Nanobody mutations against a Moraxella LprI-domain protein

Target, a lysozyme inhibitor LprI N-terminal domain-containing protein from Moraxella: MIKLLQKSALIIALSLPFMAYANSAASLTAHEEAAVDFCSFATEGVMRIAAARQVGIDKAKLVGELNQSMGAMRSQMAAATADTLDQYWKDATERLYQEPIYDSEPDKQAFVMAVGESSFNHCLEQTLAAPKA

Starting binder, a 122-residue nanobody (VHH): EVQLQASGGGLVQAGGSLRLSCAASGSFIILYDMAWYRQSPGKERELVAKSFPDDKTYADSVKGRFTISNDAAKNTVDLQMNSLKPEDTAVYYCNANRRKYRGIRLRELDVWGQGTQVTVSS

In silico complex, binder last:
């Protein structure tokens, strides 16, 4: 599931192409491009967790799948990055599994999209605020 | 990675009905714009129906006859096809698409299932 990213320039230490940072960026630093790439990937995981909650996947089953995915991914990225993602998704799981499961399909989807927007913005703020080379 | 499996095609008389089903695995349909496309011999692939759960779009040629429906719990997207006509004969494809959204930057995804043949005899 999370292994989707192994098919392209997923190795964070090796590729830092800038994706759209919002819709208007003229030029961005390598640090900003890396932040967008990281936060996009982290947010995809958070949205998958929100979706799993909304469709009723048992929390223990989801955690087991996350652990398997992290095990497979650790050889593909820096250890510090893997640890950050693991903690980020584990924390998201705790929060998102306390939310109600909405009754209608549109409400489930709206919830997942709102979670994605909030997660991406928060991740970007935290990542860009950190003093890094 | 999301994988899509389409089923339910077959041979049917004009005026008949068929229900196509697209089963998703490896991901959840509520993360994507789900769609059905079709391709008739010698023609380009065309959109038949598109569903984001609160917004559905149909090709003019199928409005009122076809209904797309999502089931997040079953992780399926169905296409109910009524009042079938010979011109509905085609290979039908399920599609999962995710585009960039304002305020979020997600990887774009465009995934296709294997086609299922629908043949409508006159």
């Amino acid at each position: 599931m999370i292994k989707l990213l192994q098919k392209s320039a997923l190795i964070i230490a090796l590729s830092l192409p800038f994706m759209a940072y919002a819709n208007s960026a003229a030029s961005l630093t390598a640090h900003e491009e890396a932040a967008v790439d990281f936060c996009s990937f982290a947010t995809e995981g958070v949205m998958r967790i929100a979706a799993a909650r909304q469709v009723g996947i048992d929390k223990a089953k989801l955690v087991g799948e996350l652990n398997q995915s992290m095990g497979a991914m650790r050889s593909q990225m820096a250890a510090a990055t893997a640890d950050t993602l693991d903690q980020y998704w584990k924390d998201a799981t705790e929060r998102l599994y306390q939310e109600p499961i909405y009754d209608s399909e549109p409400d489930k989807q709206a919830f997942v999209m709102a979670v994605g927007e909030s997660s991406f913005n928060h991740c970007l703020e935290q990542t860009l605020a950190a003093p890094k080379a | 990675e999301v994988q899509l499996q389409a089923s339910g095609g077959g041979l049917v008389q004009a005026g008949g009905s068929l229900r196509l089903s697209c089963a998703a695995s490896g991901s959840f349909i509520i993360l994507y714009d789900m769609a059905w496309y079709r391709q008739s011999p010698g023609k380009e692939r065309e959109l038949v129906a598109k569903s984001f759960p609160d917004d559905k779009t149909y090709a003019d040629s199928v409005k009122g006859r076809f209904t797309i429906s999502n089931d997040a719990a079953k992780n399926t997207v169905d296409l109910q096809m009524n009042s079938l006509k010979p011109e509905d004969t085609a290979v039908y494809y399920c599609n999962a698409n995710r585009r960039k959204y304002r305020g979020i930057r997600l990887r774009e995804l465009d995934v296709w299932g294997q086609g299922t043949q629908v043949t409508v005899s006159s």

The site is mostly helical. Binder CDR1 lies against target M47, R48, A51, A52, V55, I57 and Q109, while CDR3 runs across S40, E44, M47 and the stretch from M113 to F120. The binder's framework also reaches the target, around E105 and Q109.

All structures and binding effects here are computed predictions, not experimental findings. Numbering is sequential along each chain and follows no antibody scheme. Mutations are always in the binder, and each candidate is built from and compared with the current lead, initially the starting binder.

1. I30S replaces a CDR1 isoleucine that rests on target A51 and makes a backbone hydrogen bond to Q109. With I30S in place, predicted binding falls sharply, and the lead stands. No reliable pose emerges. Serine is probably too small and polar to cover this nonpolar spot.

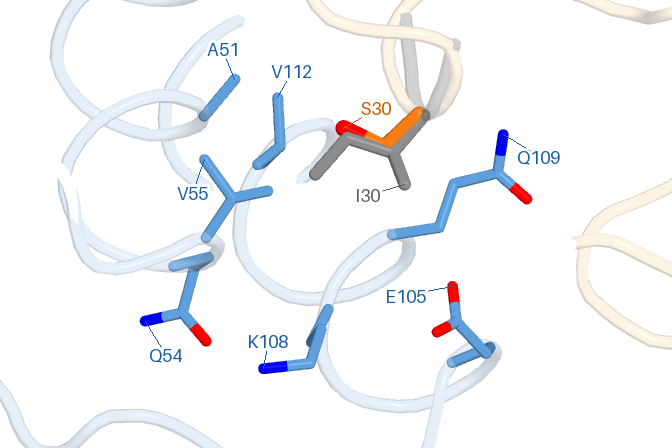
I30S laid onto the earlier pose near target A51, Q109 and V112, with the old side chain gray, the new one orange and target residues blue. The close-ups each come from a single predicted structure, whose polar contacts are dashed; the text goes by what most predictions agree on, which may be fewer bonds.

2. R105M/R107T changes CDR3, where R105 lies against target V36 and F120 with a backbone hydrogen bond to S40, and binder R107 has one to target E44. This variant is predicted to lose much of its affinity and is dropped. It cannot be placed confidently, so neither arginine can be singled out as the cause.

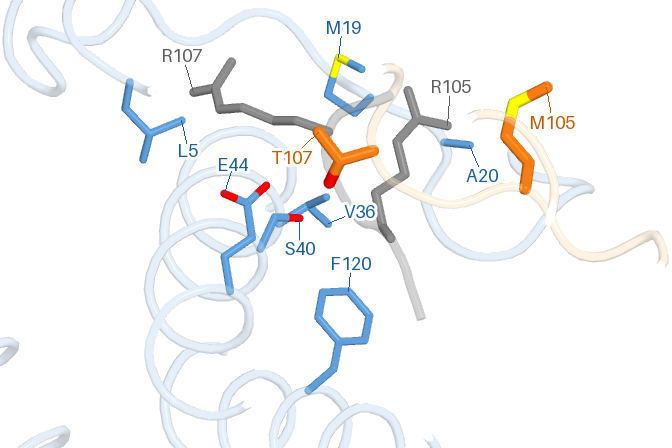
R105M/R107T laid onto the earlier pose, with target V36, S40, E44 and F120.

3. G103R/R105P replaces a CDR3 glycine that grazes target E117, F120 and N121, along with the arginine on V36, S40 and F120. In this variant, the binder's modelled hold on the target is stronger, and it becomes the current lead. R103 rests against target E117, and P105 keeps the S40 bond and F120 contact. Binder I30 and Y101 gain contacts, while F52 and D54 lose theirs. Proline may stiffen the loop and arginine may suit the acidic E117, but this candidate does not separate them.

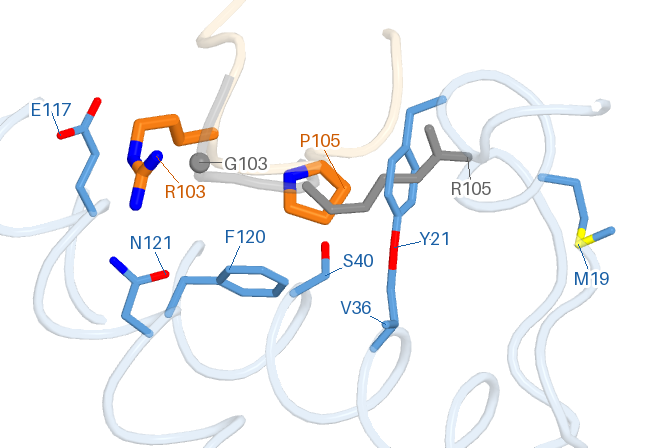
G103R/R105P with target V36, S40, E117 and F120.

4. I29N/R98K changes a CDR1 isoleucine that brushes target E105 and a CDR3 arginine salt-bridged to E44. The predicted outcome is a large loss of affinity, so neither mutation is kept. N29 only skims target Q109, K98 finds no steady partner, and binder I30 leaves target E105. Lysine keeps the charge but may lack the reach and geometry for the bridge, although I29N could also contribute.

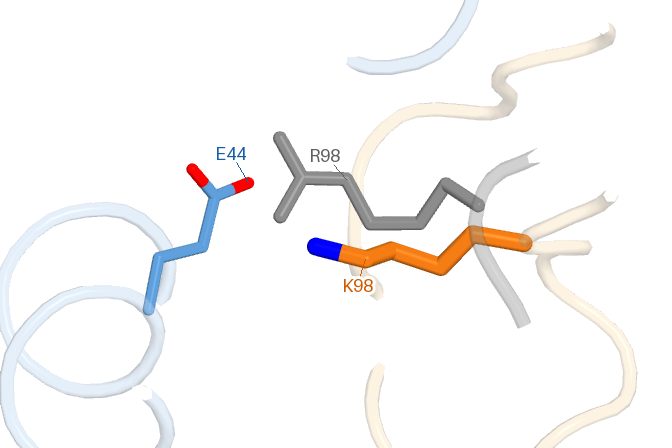
R98K with target E44.

5. D54S alters a CDR2 aspartate now in marginal contact with target P106. For the modelled complex, this is a strongly affinity-reducing change, and it is discarded. The variant has no dependable pose, and so faint an original contact does not explain the drop.

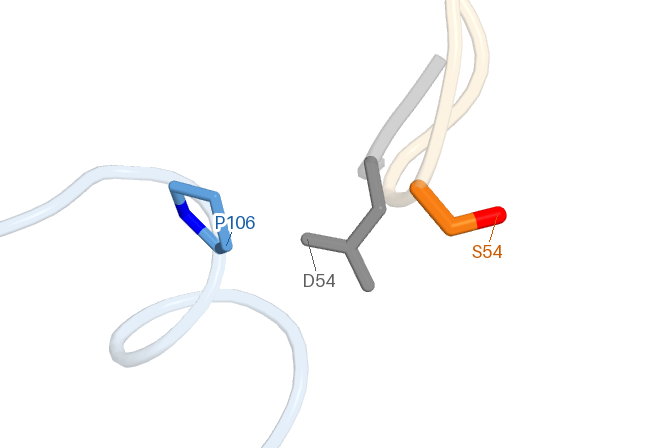
D54S laid onto the earlier pose, with target P106.

6. S27D replaces a CDR1 serine that just reaches target R48. Predicted binding improves on the current lead, and the mutation is carried forward. D27 forms a salt bridge with target R48 and touches L4, so charge pairing is the likely benefit. The pose also shifts: binder A72 gains a backbone hydrogen bond to target E105, while binder D71 and R98 approach the like charges of target E105 and R48, respectively.

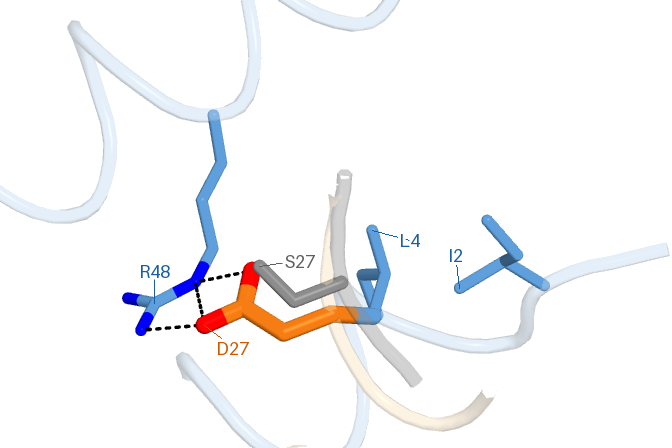
S27D with target I2, L4 and R48.

7. R107W replaces a CDR3 arginine that now only grazes target E44. With R107W in place, computed binding falls steeply, and the lead keeps arginine. The binder adopts a different pose, with W107 brushing target S69. The bulky ring or lost charge may unsettle CDR3, since the old contact alone explains little.

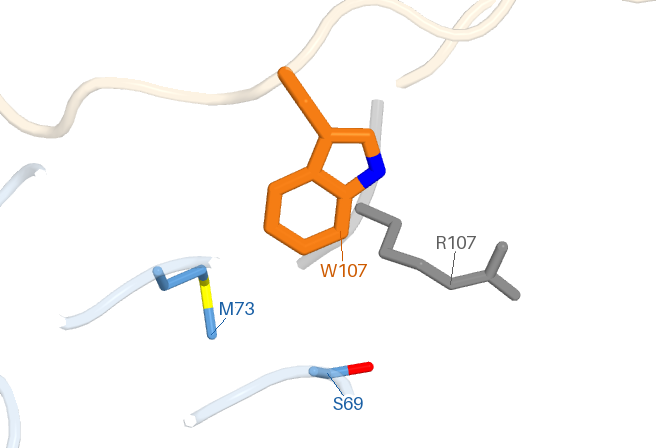
R107W with the old binder laid onto the new pose, near target S69 and M73.

8. L31P/R107V changes the CDR1 leucine lying on target M47 and the same arginine near E44. The variant is expected to lose affinity heavily and is set aside. No trustworthy pose is available. Proline may distort CDR1, but the loss of binder R107 could also be responsible.

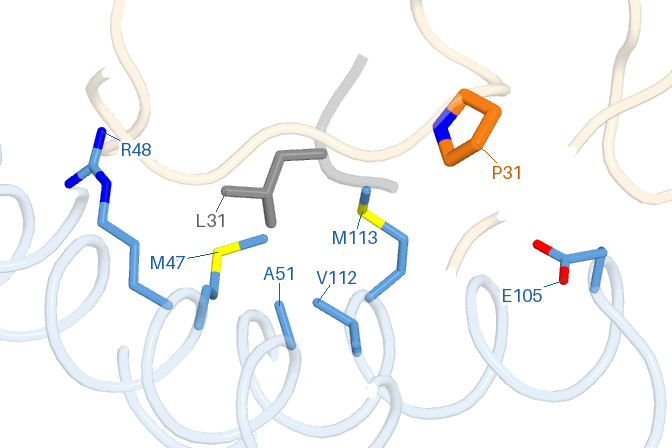
L31P laid onto the earlier pose, with target M47, R48 and A51.

9. Y101L/R102L changes two CDR3 residues that have no persistent target contact in the current lead. The binder's predicted hold is about the same, and the lead is retained. In a shifted pose, L101 skims target M113 and L102 remains unengaged. Binder D27 and L31 gain packing against target R48, while binder L106 leaves target E44. The two mutated side chains appear to contribute little.

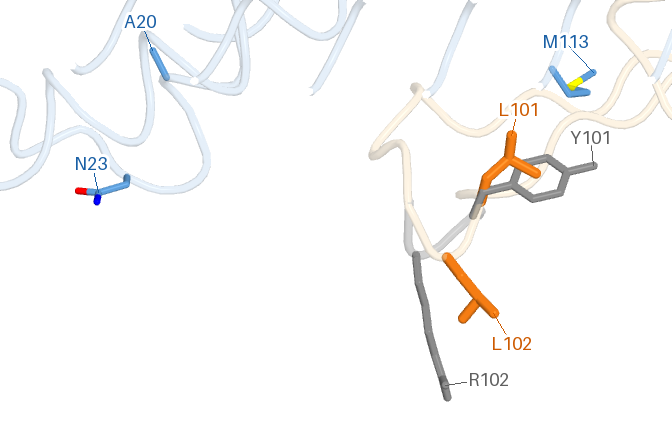
Y101L/R102L with target A20, N23 and M113.

10. F28I/F52Y replaces a CDR1 phenylalanine spread over target L4, R48, A51, A52, V55 and I57, and a CDR2 phenylalanine at the edge of Q109. The prediction is a loss of affinity, and the pair is not kept. I28 reaches only target A51, A52 and V55, and Y52 has no steady contact. Binder L31 gains some packing, but poorer coverage of the nonpolar patch plausibly outweighs it. A cost from F52Y cannot be excluded.

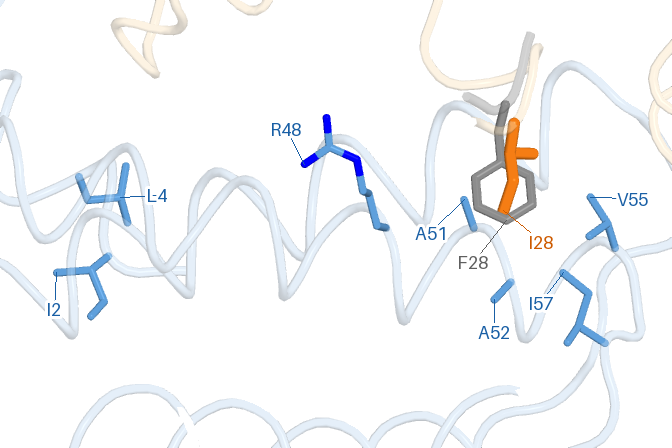
F28I with target L4, R48, A51, A52, V55 and I57.

11. F28N/L31F changes that same CDR1 phenylalanine and the leucine on target M47. In the computed complex, the pair greatly reduces affinity and is rejected. F31 spreads over target M47, R48, A51 and V112, but N28 scarcely reaches V55. The pose shifts, and binder R98 loses its bridge to target E44. Added packing at position 31 apparently cannot make up for these losses, though neither mutation is tested alone.

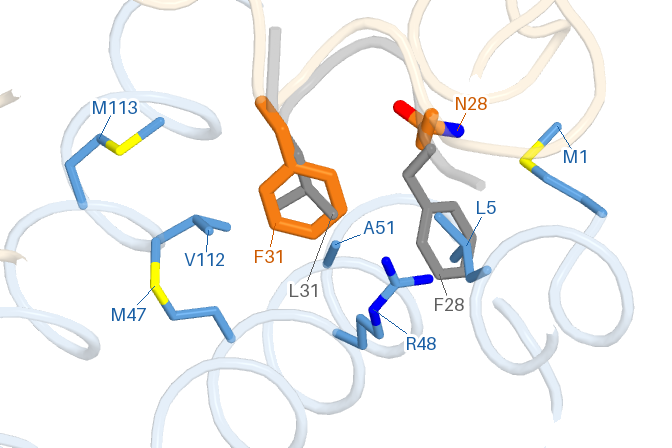
F28N/L31F with target M47, R48, A51 and V112.

12. D27Y replaces the aspartate that touches target L4 and pairs with R48. Predicted binding regresses far below the current lead, so aspartate stays. Y27 makes no lasting contact in the shifted pose. Binder R107 gains a salt bridge to target E44 and binder L31 packs more widely, but these seemingly do not offset trading a matched charge for an unengaged ring.

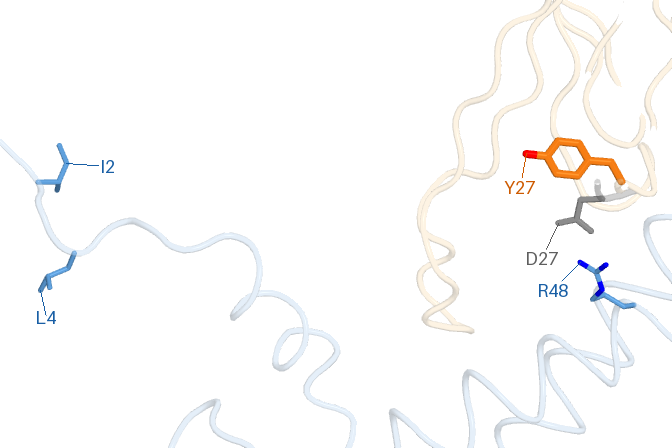
D27Y with target I2, L4 and R48.

13. I30L/Y32F changes the CDR1 isoleucine on target A51, Q109 and V112, and a tyrosine that brushes Q109. With both in place, predicted binding rises, and this candidate becomes the current lead. The pose shifts, L30 adds target K108 to the isoleucine's contacts, and both new residues make backbone hydrogen bonds to Q109. Leucine branches farther from the backbone and may fit better here, although either mutation could supply the gain.

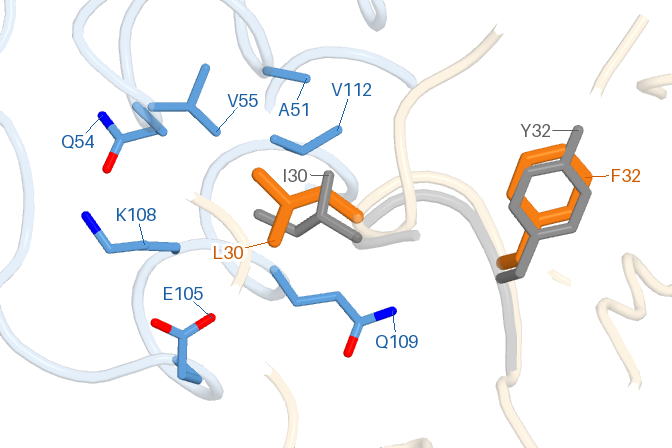
I30L/Y32F with target A51, K108, Q109 and V112.

14. L30I restores isoleucine where leucine meets target A51, K108, Q109 and V112, leaving binder F32 in place. The variant loses affinity in the prediction, so leucine stays. I30 keeps target A51 and Q109, including the backbone bond, but loses K108 and V112. This isolates position 30 and suggests that shape matters even between equally sized nonpolar side chains.

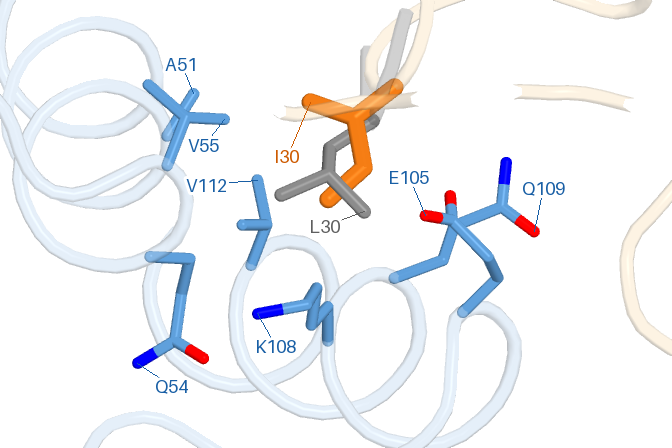
L30I with target A51, K108, Q109 and V112.

15. L31Q/P105I replaces the leucine against target M47 and R48, and the proline that meets F120 and has a backbone bond to S40. The binder's computed hold is far weaker, and the lead stands. Its placement is uncertain. A polar amide may suit target M47 poorly, and removing proline may loosen CDR3, but the effects cannot be separated.

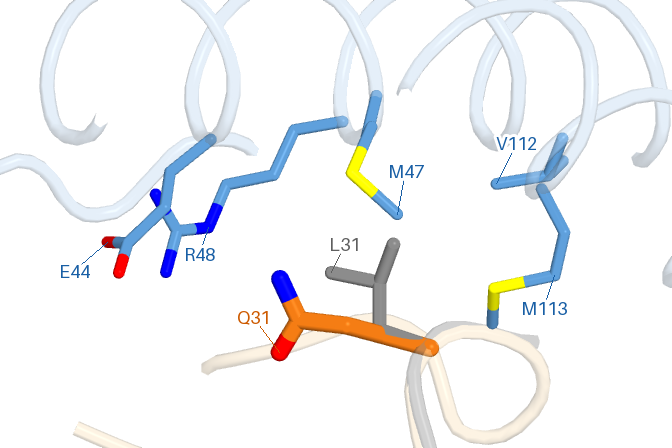
L31Q laid onto the earlier pose, with target E44, M47 and R48.

16. R103G removes the CDR3 side chain that now lies along target E117 and forms a salt bridge with it. The predicted outcome is little change in affinity, and the lead keeps arginine. G103 only grazes target F120, and binder I104 leaves target M47. The bridge seems dispensable, which points to R105P as the useful mutation in candidate 3, though the binder has changed since then.

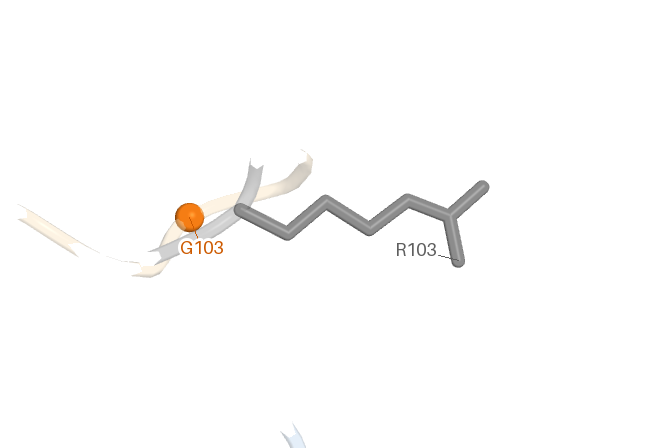
R103G with the old binder laid onto the new pose and no target residue close enough to draw.

17. R98H replaces the arginine that bridges to target E44 while sitting near the positive R48. For the modelled complex, this sharply reduces affinity, and it is not adopted. No convincing pose results. Histidine is shorter and mostly uncharged, so it probably cannot maintain the bridge, in line with the lysine in candidate 4.

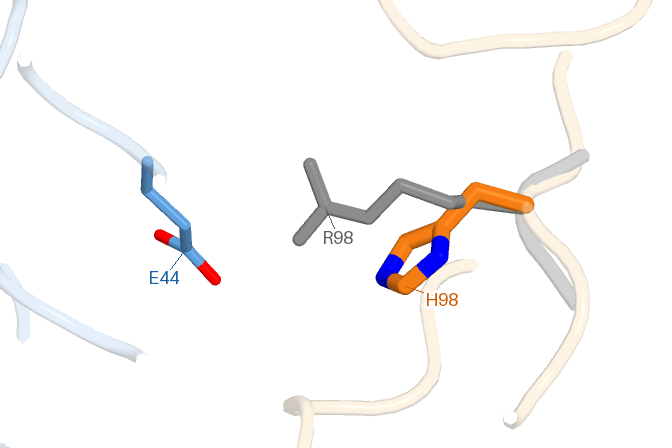
R98H laid onto the earlier pose, with target E44.

18. D54N changes the CDR2 aspartate, which has no stable target contact in the current lead. Predicted binding is about level with the lead, which is retained. N54 lightly touches target P106. The charge seems unnecessary here, and asparagine may preserve a loop shape that serine does not, but the contacts do not establish this.

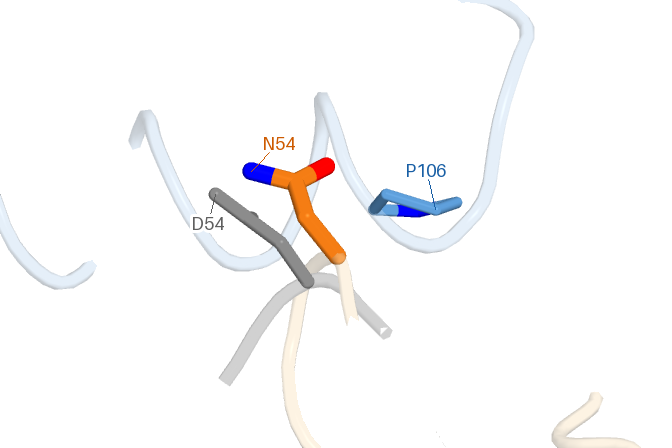
D54N with target P106.

The best design is candidate 13, which carries S27D/I30L/Y32F/G103R/R105P. It is predicted to bind far better than the starting binder, and its interface is modelled with confidence.

Final sequence: EVQLQASGGGLVQAGGSLRLSCAASGDFILLFDMAWYRQSPGKERELVAKSFPDDKTYADSVKGRFTISNDAAKNTVDLQMNSLKPEDTAVYYCNANRRKYRRIPLRELDVWGQGTQVTVSS

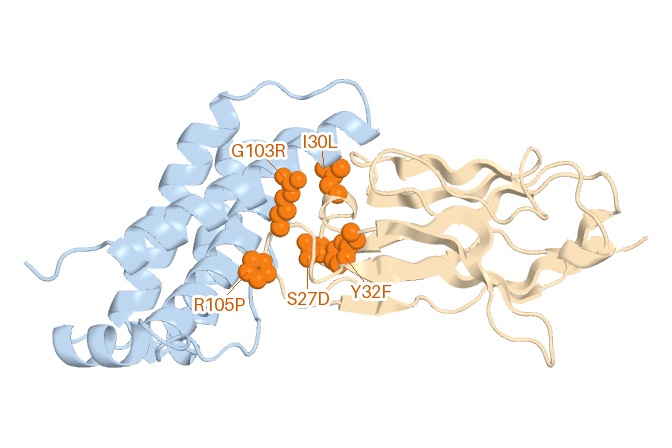
The whole final complex, with the target pale blue, the binder pale orange and the side chains that differ from the start as orange spheres.

The predictions favor a CDR1 that covers the target's nonpolar surface and matches the charge beside it. That means aspartate at binder position 27 for target R48, a broad aromatic ring at 28 over A51, A52, V55 and I57, and leucine at 30 reaching K108 and V112. Binder L31 covers target M47, and F32 adds a backbone bond to Q109. The evidence for positions 28, 31 and 32 comes only from paired mutations.

In CDR3, the predictions favor arginine at 98 for target E44 and probably proline at 105 beside S40 and F120. Binder I104 and L106 supply nonpolar packing around target M47 but are never varied. Positions 101 to 103 tolerate the substitutions tried. The changes to avoid are small polar residues at 28 or 30, tyrosine at 27, and replacement of L31 or R98. Sparse contact does not make a position safe to mutate, since D54S and every candidate that replaces R107 are predicted to bind far worse.